User: The target is aspartate kinase from a Chloroflexota bacterium, possibly a single domain: MEIRQRVREITVESGWALMKLEGVPDKPGIAAQVFGAVAKAGISVELILQNAGVNKVTDISFTVRQADAAATRRILESLKAAVGARKADSLERLYKVQVVGTGILNDPAYVGQMFKALGEAKVNILAIGTSEVRITCLVREADQSRAKSALNDAFQVGVAG

The starting design is an 89-residue minibinder: SDIKEVTAYLVVLDMDTYEFEESKVTVERGETVKVEALGSLFTATFELDDDGEVVVTPTKKGNNFFAIVLAFDKDGKLRFHQAFQFSNN

A model of the two together, with the target as the first chain:
């Protein structure tokens, strides 16, 4: 009963890419240099992911609109040597799936139910982010319909529709 | 901040197996607590430091994981949230 009170909508939107800069030295200022260059090119970044560092290196991942993927890839390739990164990479033509609700993080059951539902549906999550009003993940096209259905069922969204 | 303790929820999903685990731990100010999930394939340390800040240091082990951490003070106010991505390769 209470688990459904804050979820208002499950949305799916195409046109996203996940950009990666791999094997970045874990030093102050490198993330600012990368995101500064991306911002200077007029490219909007939405989700920023940092992986746990191993042997004093980390990965920087972030999402851009698909239309910006090629330009962003070129920026990352040009920065690779300067920041000491091992590889620039991207996953393209992705779908953004969101569980939308005000205060959604105030009860851990929402995140738990989202992960449980996506795991049981065998949805391959490629990126995830949280905010006060939504939990966002990126998936491949092959997973997007199944992800939406699993989340609608788990949160009882769209039952009447 | 004068936060003396937080209750932290760790929610982990393994993208290689689709196994899910939720863990809950209480961390007092000045304490460091280790949490393991999915048969110790995922571990993290939680700290509420002397300044009252929540610090989470996940360790990378084994599979591709996504994890979300939510930490609440004793009044139930959310003090920390972060999503983590891990990969063995």
């Amino acid at each position: 009963m209470e688990i459904r009170q804050r979820v208002r909508e499950i949305t799916v939107e195409s046109g996203w890419a996940l950009m990666k800069l791999e094997g970045v030295p874990d030093k102050p200022g490198i993330a600012a240099q990368v995101f500064g260059a991306v911002a200077k090119a007029g490219i909007s970044v939405e989700l920023i992911l940092q992986n746990a560092g191993v042997n004093k290196v980390t990965d920087i991942s972030f999402t851009v609109r698909q239309a910006d993927a090629a330009a962003t890839r070129r920026i990352l390739e040009s920065l690779k040597a300067a920041v000491g990164a091992r590889k620039a990479d991207s996953l393209e033509r992705l779908y953004k799936v969101q569980v939308v609700g005000t205060g959604i993080l105030n009860d851990p059951a929402y995140v738990g139910q989202m992960f449980k539902a996506l795991g049981e549906a065998k949805v391959n999550i490629l990126a995830i982010g949280t905010s006060e009003v939504r939990i966002t993940c990126l998936v491949r096209e092959a997973d997007q319909s199944r992800a939406k259905s699993a989340l609608n069922d788990a949160f009882q969204v769209g039952v009447a529709g | 901040s004068d936060i003396k303790e937080v209750t932290a929820y760790l929610v982990v999903l393994d993208m290689d197996t689709y196994e899910f685990e939720e863990s809950k731990v209480t961390v007092e100010r000045g304490e460091t607590v280790k949490v393991e999930a999915l048969g110790s394939l995922f571990t993290a340390t939680f700290e509420l430091d002397d300044d009252g800040e929540v610090v989470v240091t996940p360790t990378k082990k084994g599979n591709n994981f996504f994890a979300i951490v939510l930490a609440f003070d004793k009044d139930g106010k959310l003090r920390f949230h972060q999503a983590f991505q891990f990969s063995n390769n």

Where do they meet?

Expert: The binder's strands cover a helical stretch of the target from Leu105 to Gly119, the loop and strand from Lys122 to Ser131, and a patch around Asn51. All structures and effects described here come from computer modelling, not measurement. Each trial is compared with the incumbent, the best design so far.

User: Gln85, on binder strand 7, touches target Asn51. What does Q85V do?

Expert: The modelled interaction gets weaker. Valine contacts target Leu49 and Asn51 and hydrogen-bonds to Asn51 through the backbone, so the contacts offer no clear explanation.

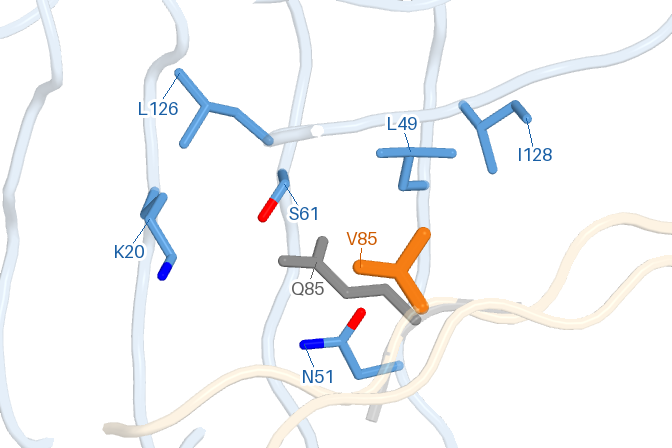
Q85V near target Leu49 and Asn51, with the old side chain gray, the new one orange and target residues blue. Here and below, any dashes link polar atoms that lie close in one sampled model; the discussion ignores those that don't recur across predictions.

User: Met15, in a binder loop, rests against target Asn124 and Ile125. What about M15N?

Expert: Predicted binding is essentially unchanged. Asparagine keeps both neighbors and hydrogen-bonds to Asn124 and the Ile125 backbone, perhaps merely trading nonpolar contact for polar.

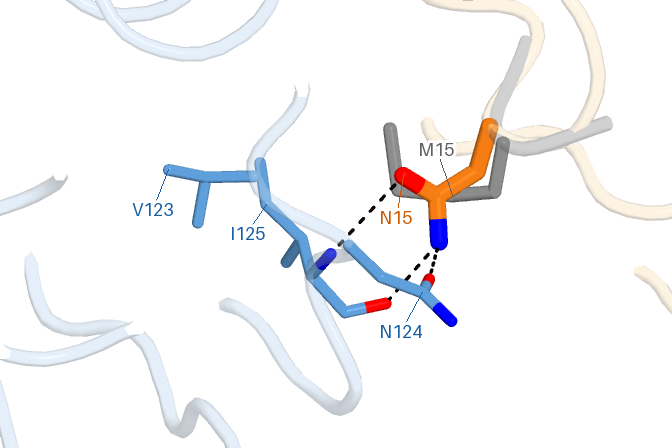
M15N beside target Asn124 and Ile125.

User: M15L/L70K/H81Y changes that methionine again, along with Leu70, which touches target Leu105 and Pro108, and His81, which touches Leu105 and hydrogen-bonds to Thr130. What happens?

Expert: Computed binding goes down sharply, and the binder's placement is too uncertain to describe new contacts. Lysine's charge on a nonpolar patch is a plausible cause, but no replacement is isolated.

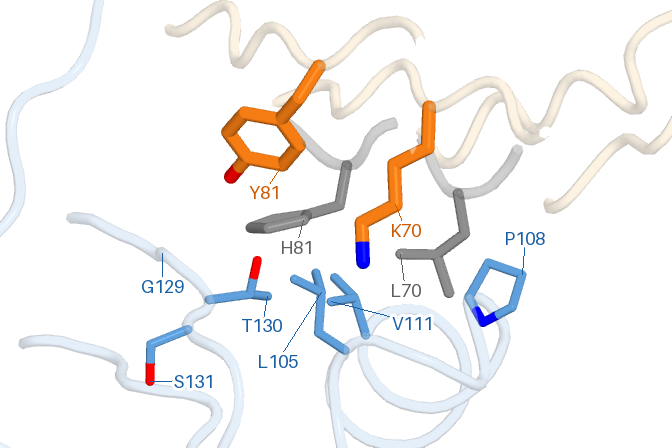
L70K and H81Y near target Leu105, Pro108 and Thr130.

User: Phe20, on binder strand 2, lies against target Gly112, Phe115 and Lys116. How does F20E fare?

Expert: Predicted binding holds about level. Glutamate loses Gly112 but keeps Phe115 and Lys116. The ring seems dispensable, possibly because an acid suits the nearby lysine.

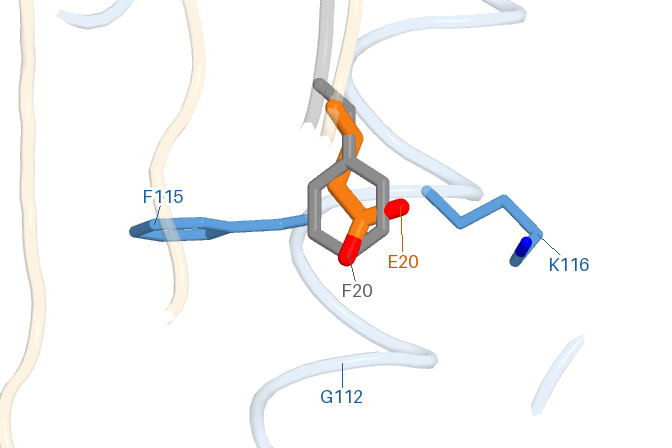
F20E with target Gly112, Phe115 and Lys116.

User: Phe66, on binder strand 6, spans target Ile125, Leu126, Ala127 and Ile128. And F66A?

Expert: This replacement is expected to enhance affinity, and it joins the incumbent. Alanine retains only Ile125 of those four, but binder Ala83 now reaches target Gly129, and binder Gln85 hydrogen-bonds to the Ile125 backbone. Removing the ring probably lets the neighboring binder strand settle closer.

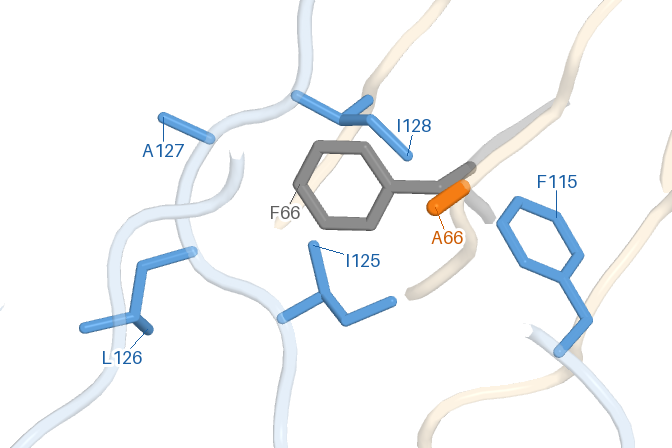
F66A facing target Ile125 through Ile128.

User: Leu70, also on binder strand 6, sits against target Leu105 and Pro108. What comes of L70R?

Expert: The modelled interaction gets much weaker. Arginine keeps both contacts, reaches Val111 and hydrogen-bonds to the backbone of target Leu105, Asp107 and Pro108. However, binder Phe72 loses Pro108, and binder Gln82 and Gln85 lose target Gln50. A long, charged side chain seems to fit this nonpolar spot poorly, disturbing contacts farther away.

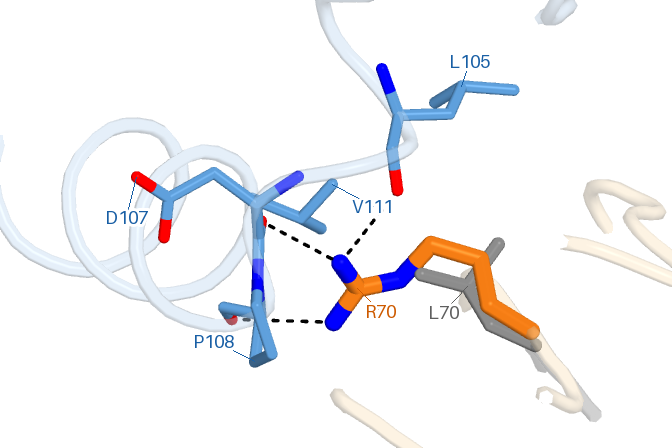
L70R among target Leu105, Asp107, Pro108 and Val111.

User: Leu13, on binder strand 1, meets target Phe115 and Gly119. Does L13M matter?

Expert: Computed binding hardly moves. Methionine keeps both and adds Ile125, so either flexible nonpolar side chain appears adequate.

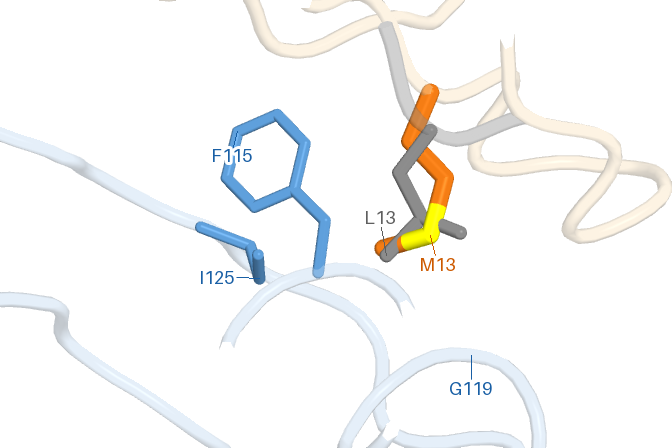
L13M with target Phe115, Gly119 and Ile125.

User: Tyr9, on the same strand, touches target Pro108. What about Y9H?

Expert: No real change in affinity is predicted. Histidine also rests on the proline, suggesting that a smaller ring does the same job.

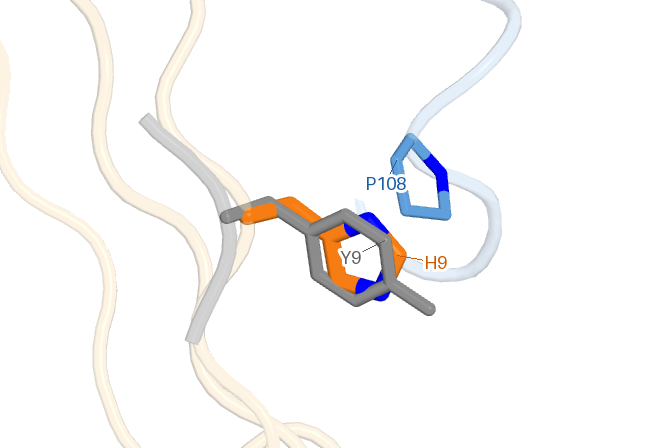
Y9H beside target Pro108.

User: What if binder Leu70, against target Leu105 and Pro108, undergoes L70F?

Expert: Predicted binding is reduced. Phenylalanine contacts Pro108 and Val111 but loses Leu105, and binder Gln82 and Gln85 again lose target Gln50. Since this side chain is uncharged, size or shape probably matters here too.

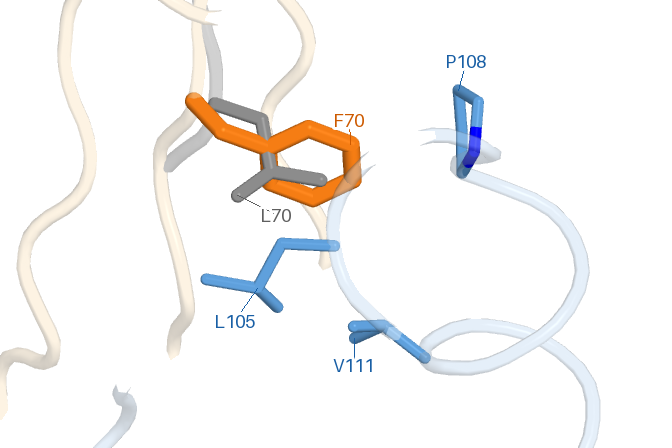
L70F near target Leu105, Pro108 and Val111.

User: In V11M/M15V/Q82N, binder Val11 starts against target Val111 and Phe115, Met15 against Asn124 and Ile125, and Gln82 hydrogen-bonded to Gln50. What is the result?

Expert: The modelled interaction stays about as strong. Met11 adds target Pro108, while Val15 and Asn82 only graze the target, and binder Gln85 loses its bond to Ile125. Gains and losses may cancel.

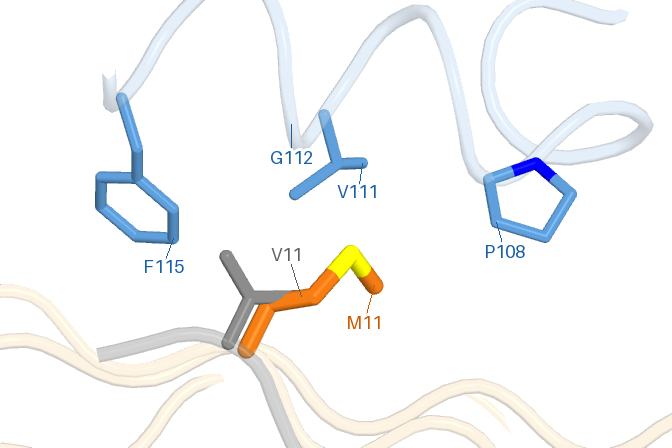
V11M with target Pro108, Val111 and Phe115.

User: Binder Phe20 currently touches target Lys116, Glu22 skims Pro108 and Gly112, and Phe65 meets Ala52. How does F20D/E22W/F65K compare?

Expert: Predicted binding is about the same. Asp20 contacts target Phe115 and Lys116, Trp22 rests on Pro108, and Lys65 finds no lasting partner. The Gln50 contacts of binder Gln82 and Gln85 disappear here too, so their loss alone probably does not explain the results at position 70.

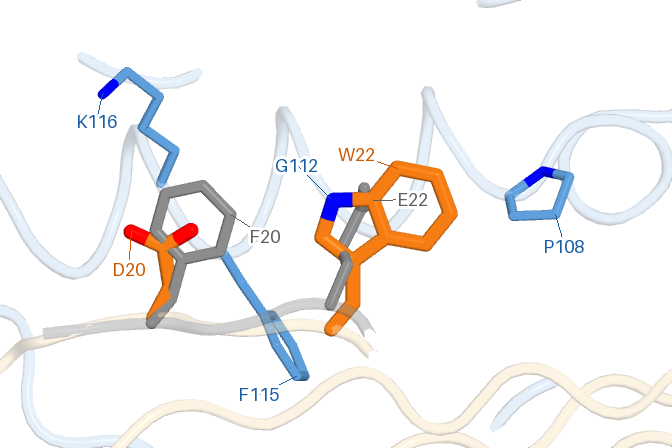
F20D and E22W along target Pro108, Phe115 and Lys116.

User: Binder Tyr18 touches target Gly119, Lys122 and Val123, hydrogen-bonding to the Lys122 backbone. Asn64 brushes Asn124, and Phe72 covers Asn106 and Pro108. What does Y18F/N64I/F72I do?

Expert: It leaves computed binding roughly where it was. Phe18 keeps those neighbors without the hydrogen bond, Ile64 makes no consistent contact, and Ile72 retains only Asn106, which gains a backbone hydrogen bond with binder Gly76. Tyr18's hydroxyl appears nonessential in this combination.

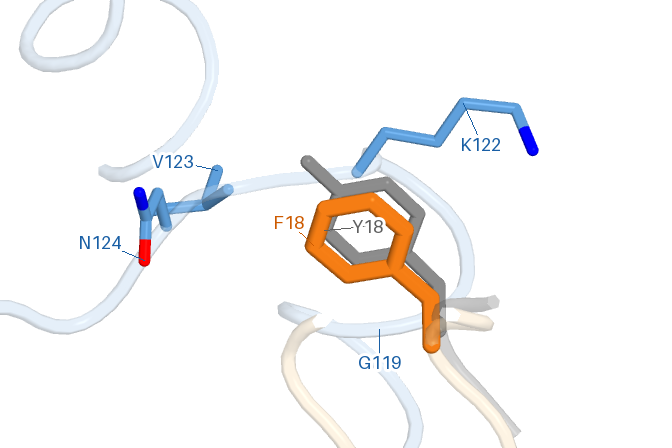
Y18F beside target Gly119, Lys122 and Val123.

User: On binder strand 6, Ala66 touches target Ile125, Ala67 grazes Phe115, and Leu70 meets Leu105 and Pro108. What about A66W/A67M/L70F?

Expert: The combination is expected to reduce affinity greatly. Trp66 spreads over target Phe115 and Ile125 through Ile128, bonding to the Ile125 backbone. Met67 has no stable contact, and Phe70 adds Val111. Binder Ala83 loses target Gly129, and the Gln50 contacts go as well. L70F alone costs less, so renewed bulk at 66 may add to the harm, though Met67 could contribute.

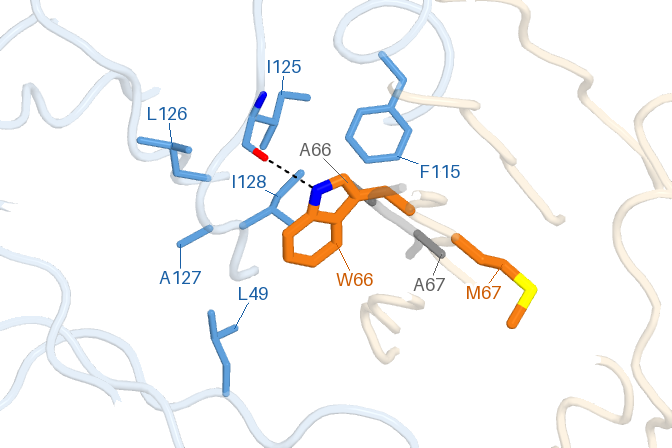
A66W and A67M near target Phe115 and Ile125 through Ile128.

User: Binder Val11 touches target Val111 and Phe115, and Phe72 touches Asn106 and Pro108. Gln85 now lies against Leu126 and Ala127 and hydrogen-bonds to the backbone of Gln50, Ala52 and Ile125. How does V11L/F72Y/Q85V fare?

Expert: Computed binding goes up, making this the incumbent. Leu11 and Tyr72 keep their predecessors' partners, and Tyr72 adds a hydrogen bond to the target Leu105 backbone. Val85 contacts Ala127 and Ile128, with a backbone hydrogen bond to Asn51. Q85V alone is unfavorable in the starting design, so either Ala66 changes its setting or the other replacements outweigh it. None can be credited individually.

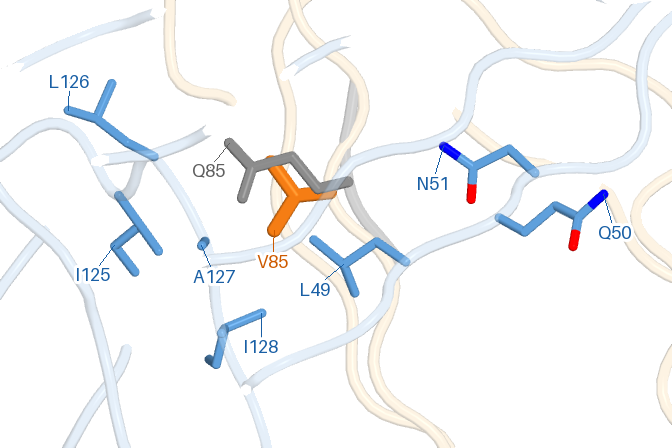
Q85V near target Asn51, Ala127 and Ile128.

User: His81, on binder strand 7, touches target Leu105 and Thr130 and hydrogen-bonds to the latter. And H81I?

Expert: Predicted binding is practically unchanged. Isoleucine keeps both neighbors without the bond, although binder Ile68 loses target Ile128 and Thr130, and Ala66 loses Phe115. Nonpolar contact seems an adequate substitute here.

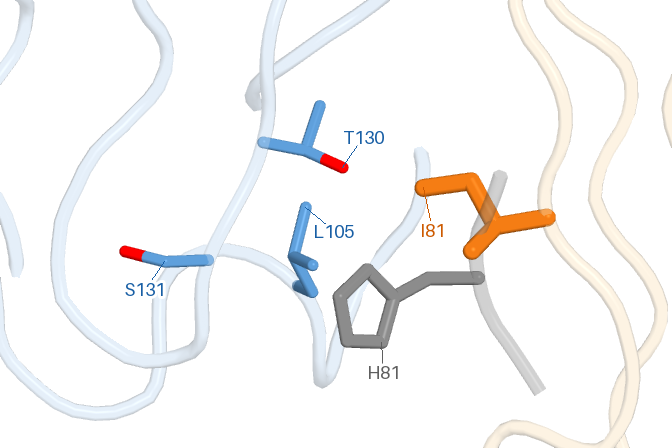
H81I beside target Leu105 and Thr130.

User: Binder Phe20 now meets target Gly112, Phe115 and Lys116. Ile68 reaches Val111, Phe115, Ile128 and Thr130, and Leu78, in a loop, touches Leu105. What follows from F20H/I68L/L78N?

Expert: The modelled interaction gets weaker. His20 keeps only Lys116, Leu68 only Val111, and Asn78 stays by Leu105. Binder Leu11 also loses Val111, and Leu70 loses Leu105. Since position 20 tolerates other replacements, the altered branching at 68 or polarity at 78 is a likelier cause, but neither is isolated.

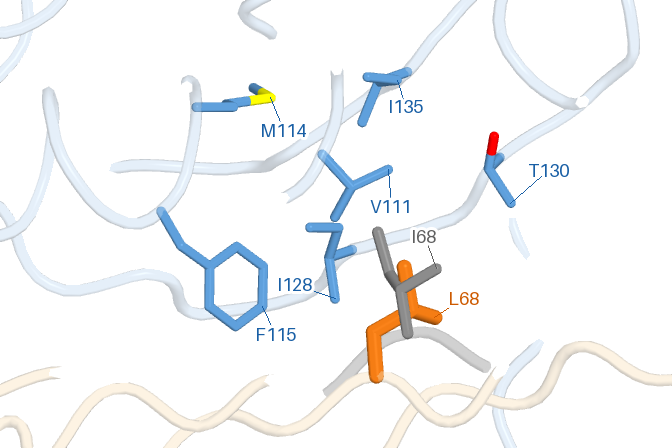
I68L among target Val111, Phe115, Ile128 and Thr130.

User: Binder Leu11 touches target Val111 and Phe115, Tyr18 meets Gly119 and Lys122 and hydrogen-bonds to Asn124, and Ala66 touches Phe115 and Ile125. What about L11W/Y18Q/A66V?

Expert: Computed binding goes down. Trp11 adds target Pro108 and Gly112, and Val66 adds Ile128, but Gln18 keeps only Lys122, and binder Phe20 loses Gly112 and Lys116. Crowding at 11 or 66, or losing the ring at 18, could be responsible.

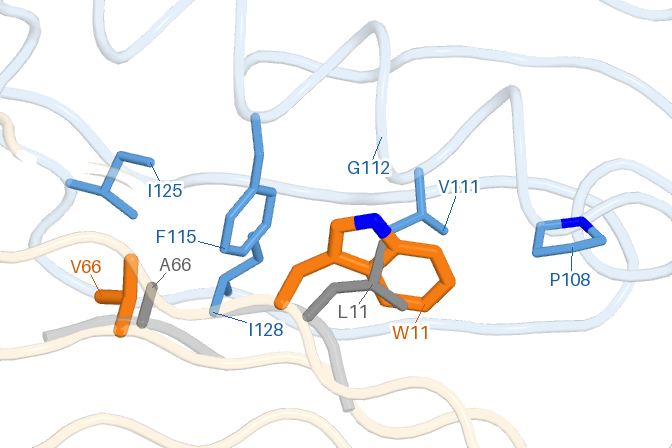
L11W and A66V with target Pro108, Val111, Phe115 and Ile128.

User: Which design is best overall, and what does this target want?

Expert: The best carries V11L/F66A/F72Y/Q85V, with a confidently modelled interface and predicted binding far above the start: SDIKEVTAYLLVLDMDTYEFEESKVTVERGETVKVEALGSLFTATFELDDDGEVVVTPTKKGNNFAAIVLAYDKDGKLRFHQAFVFSNN

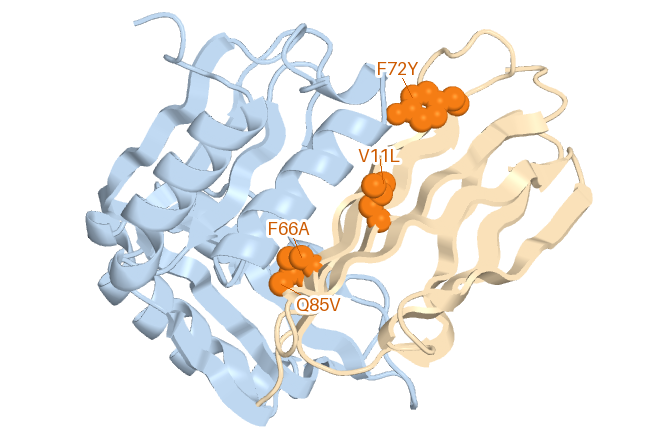
The final complex, with the target pale blue, the binder pale orange and the changed side chains as orange spheres.

The predictions favor a close-fitting nonpolar face over target Leu105, Pro108, Val111, Phe115 and Ile128, built from medium-sized side chains at binder positions 11, 13, 68 and 70. Leucine at 70 outperforms both arginine and phenylalanine, and alanine at 66 outperforms phenylalanine beside the target strand. Ile68, Leu78 and a ring at 18 look worth keeping, while Leu11, Tyr72 and Val85 are supported only as a set.

Binder positions 9, 15, 20 and 81 are more forgiving, and 20 even accepts an acid near target Lys116. The predictions argue against bulk at 66, against charge or a large ring at 70, and against assuming that extra contacts or hydrogen bonds mean a better fit.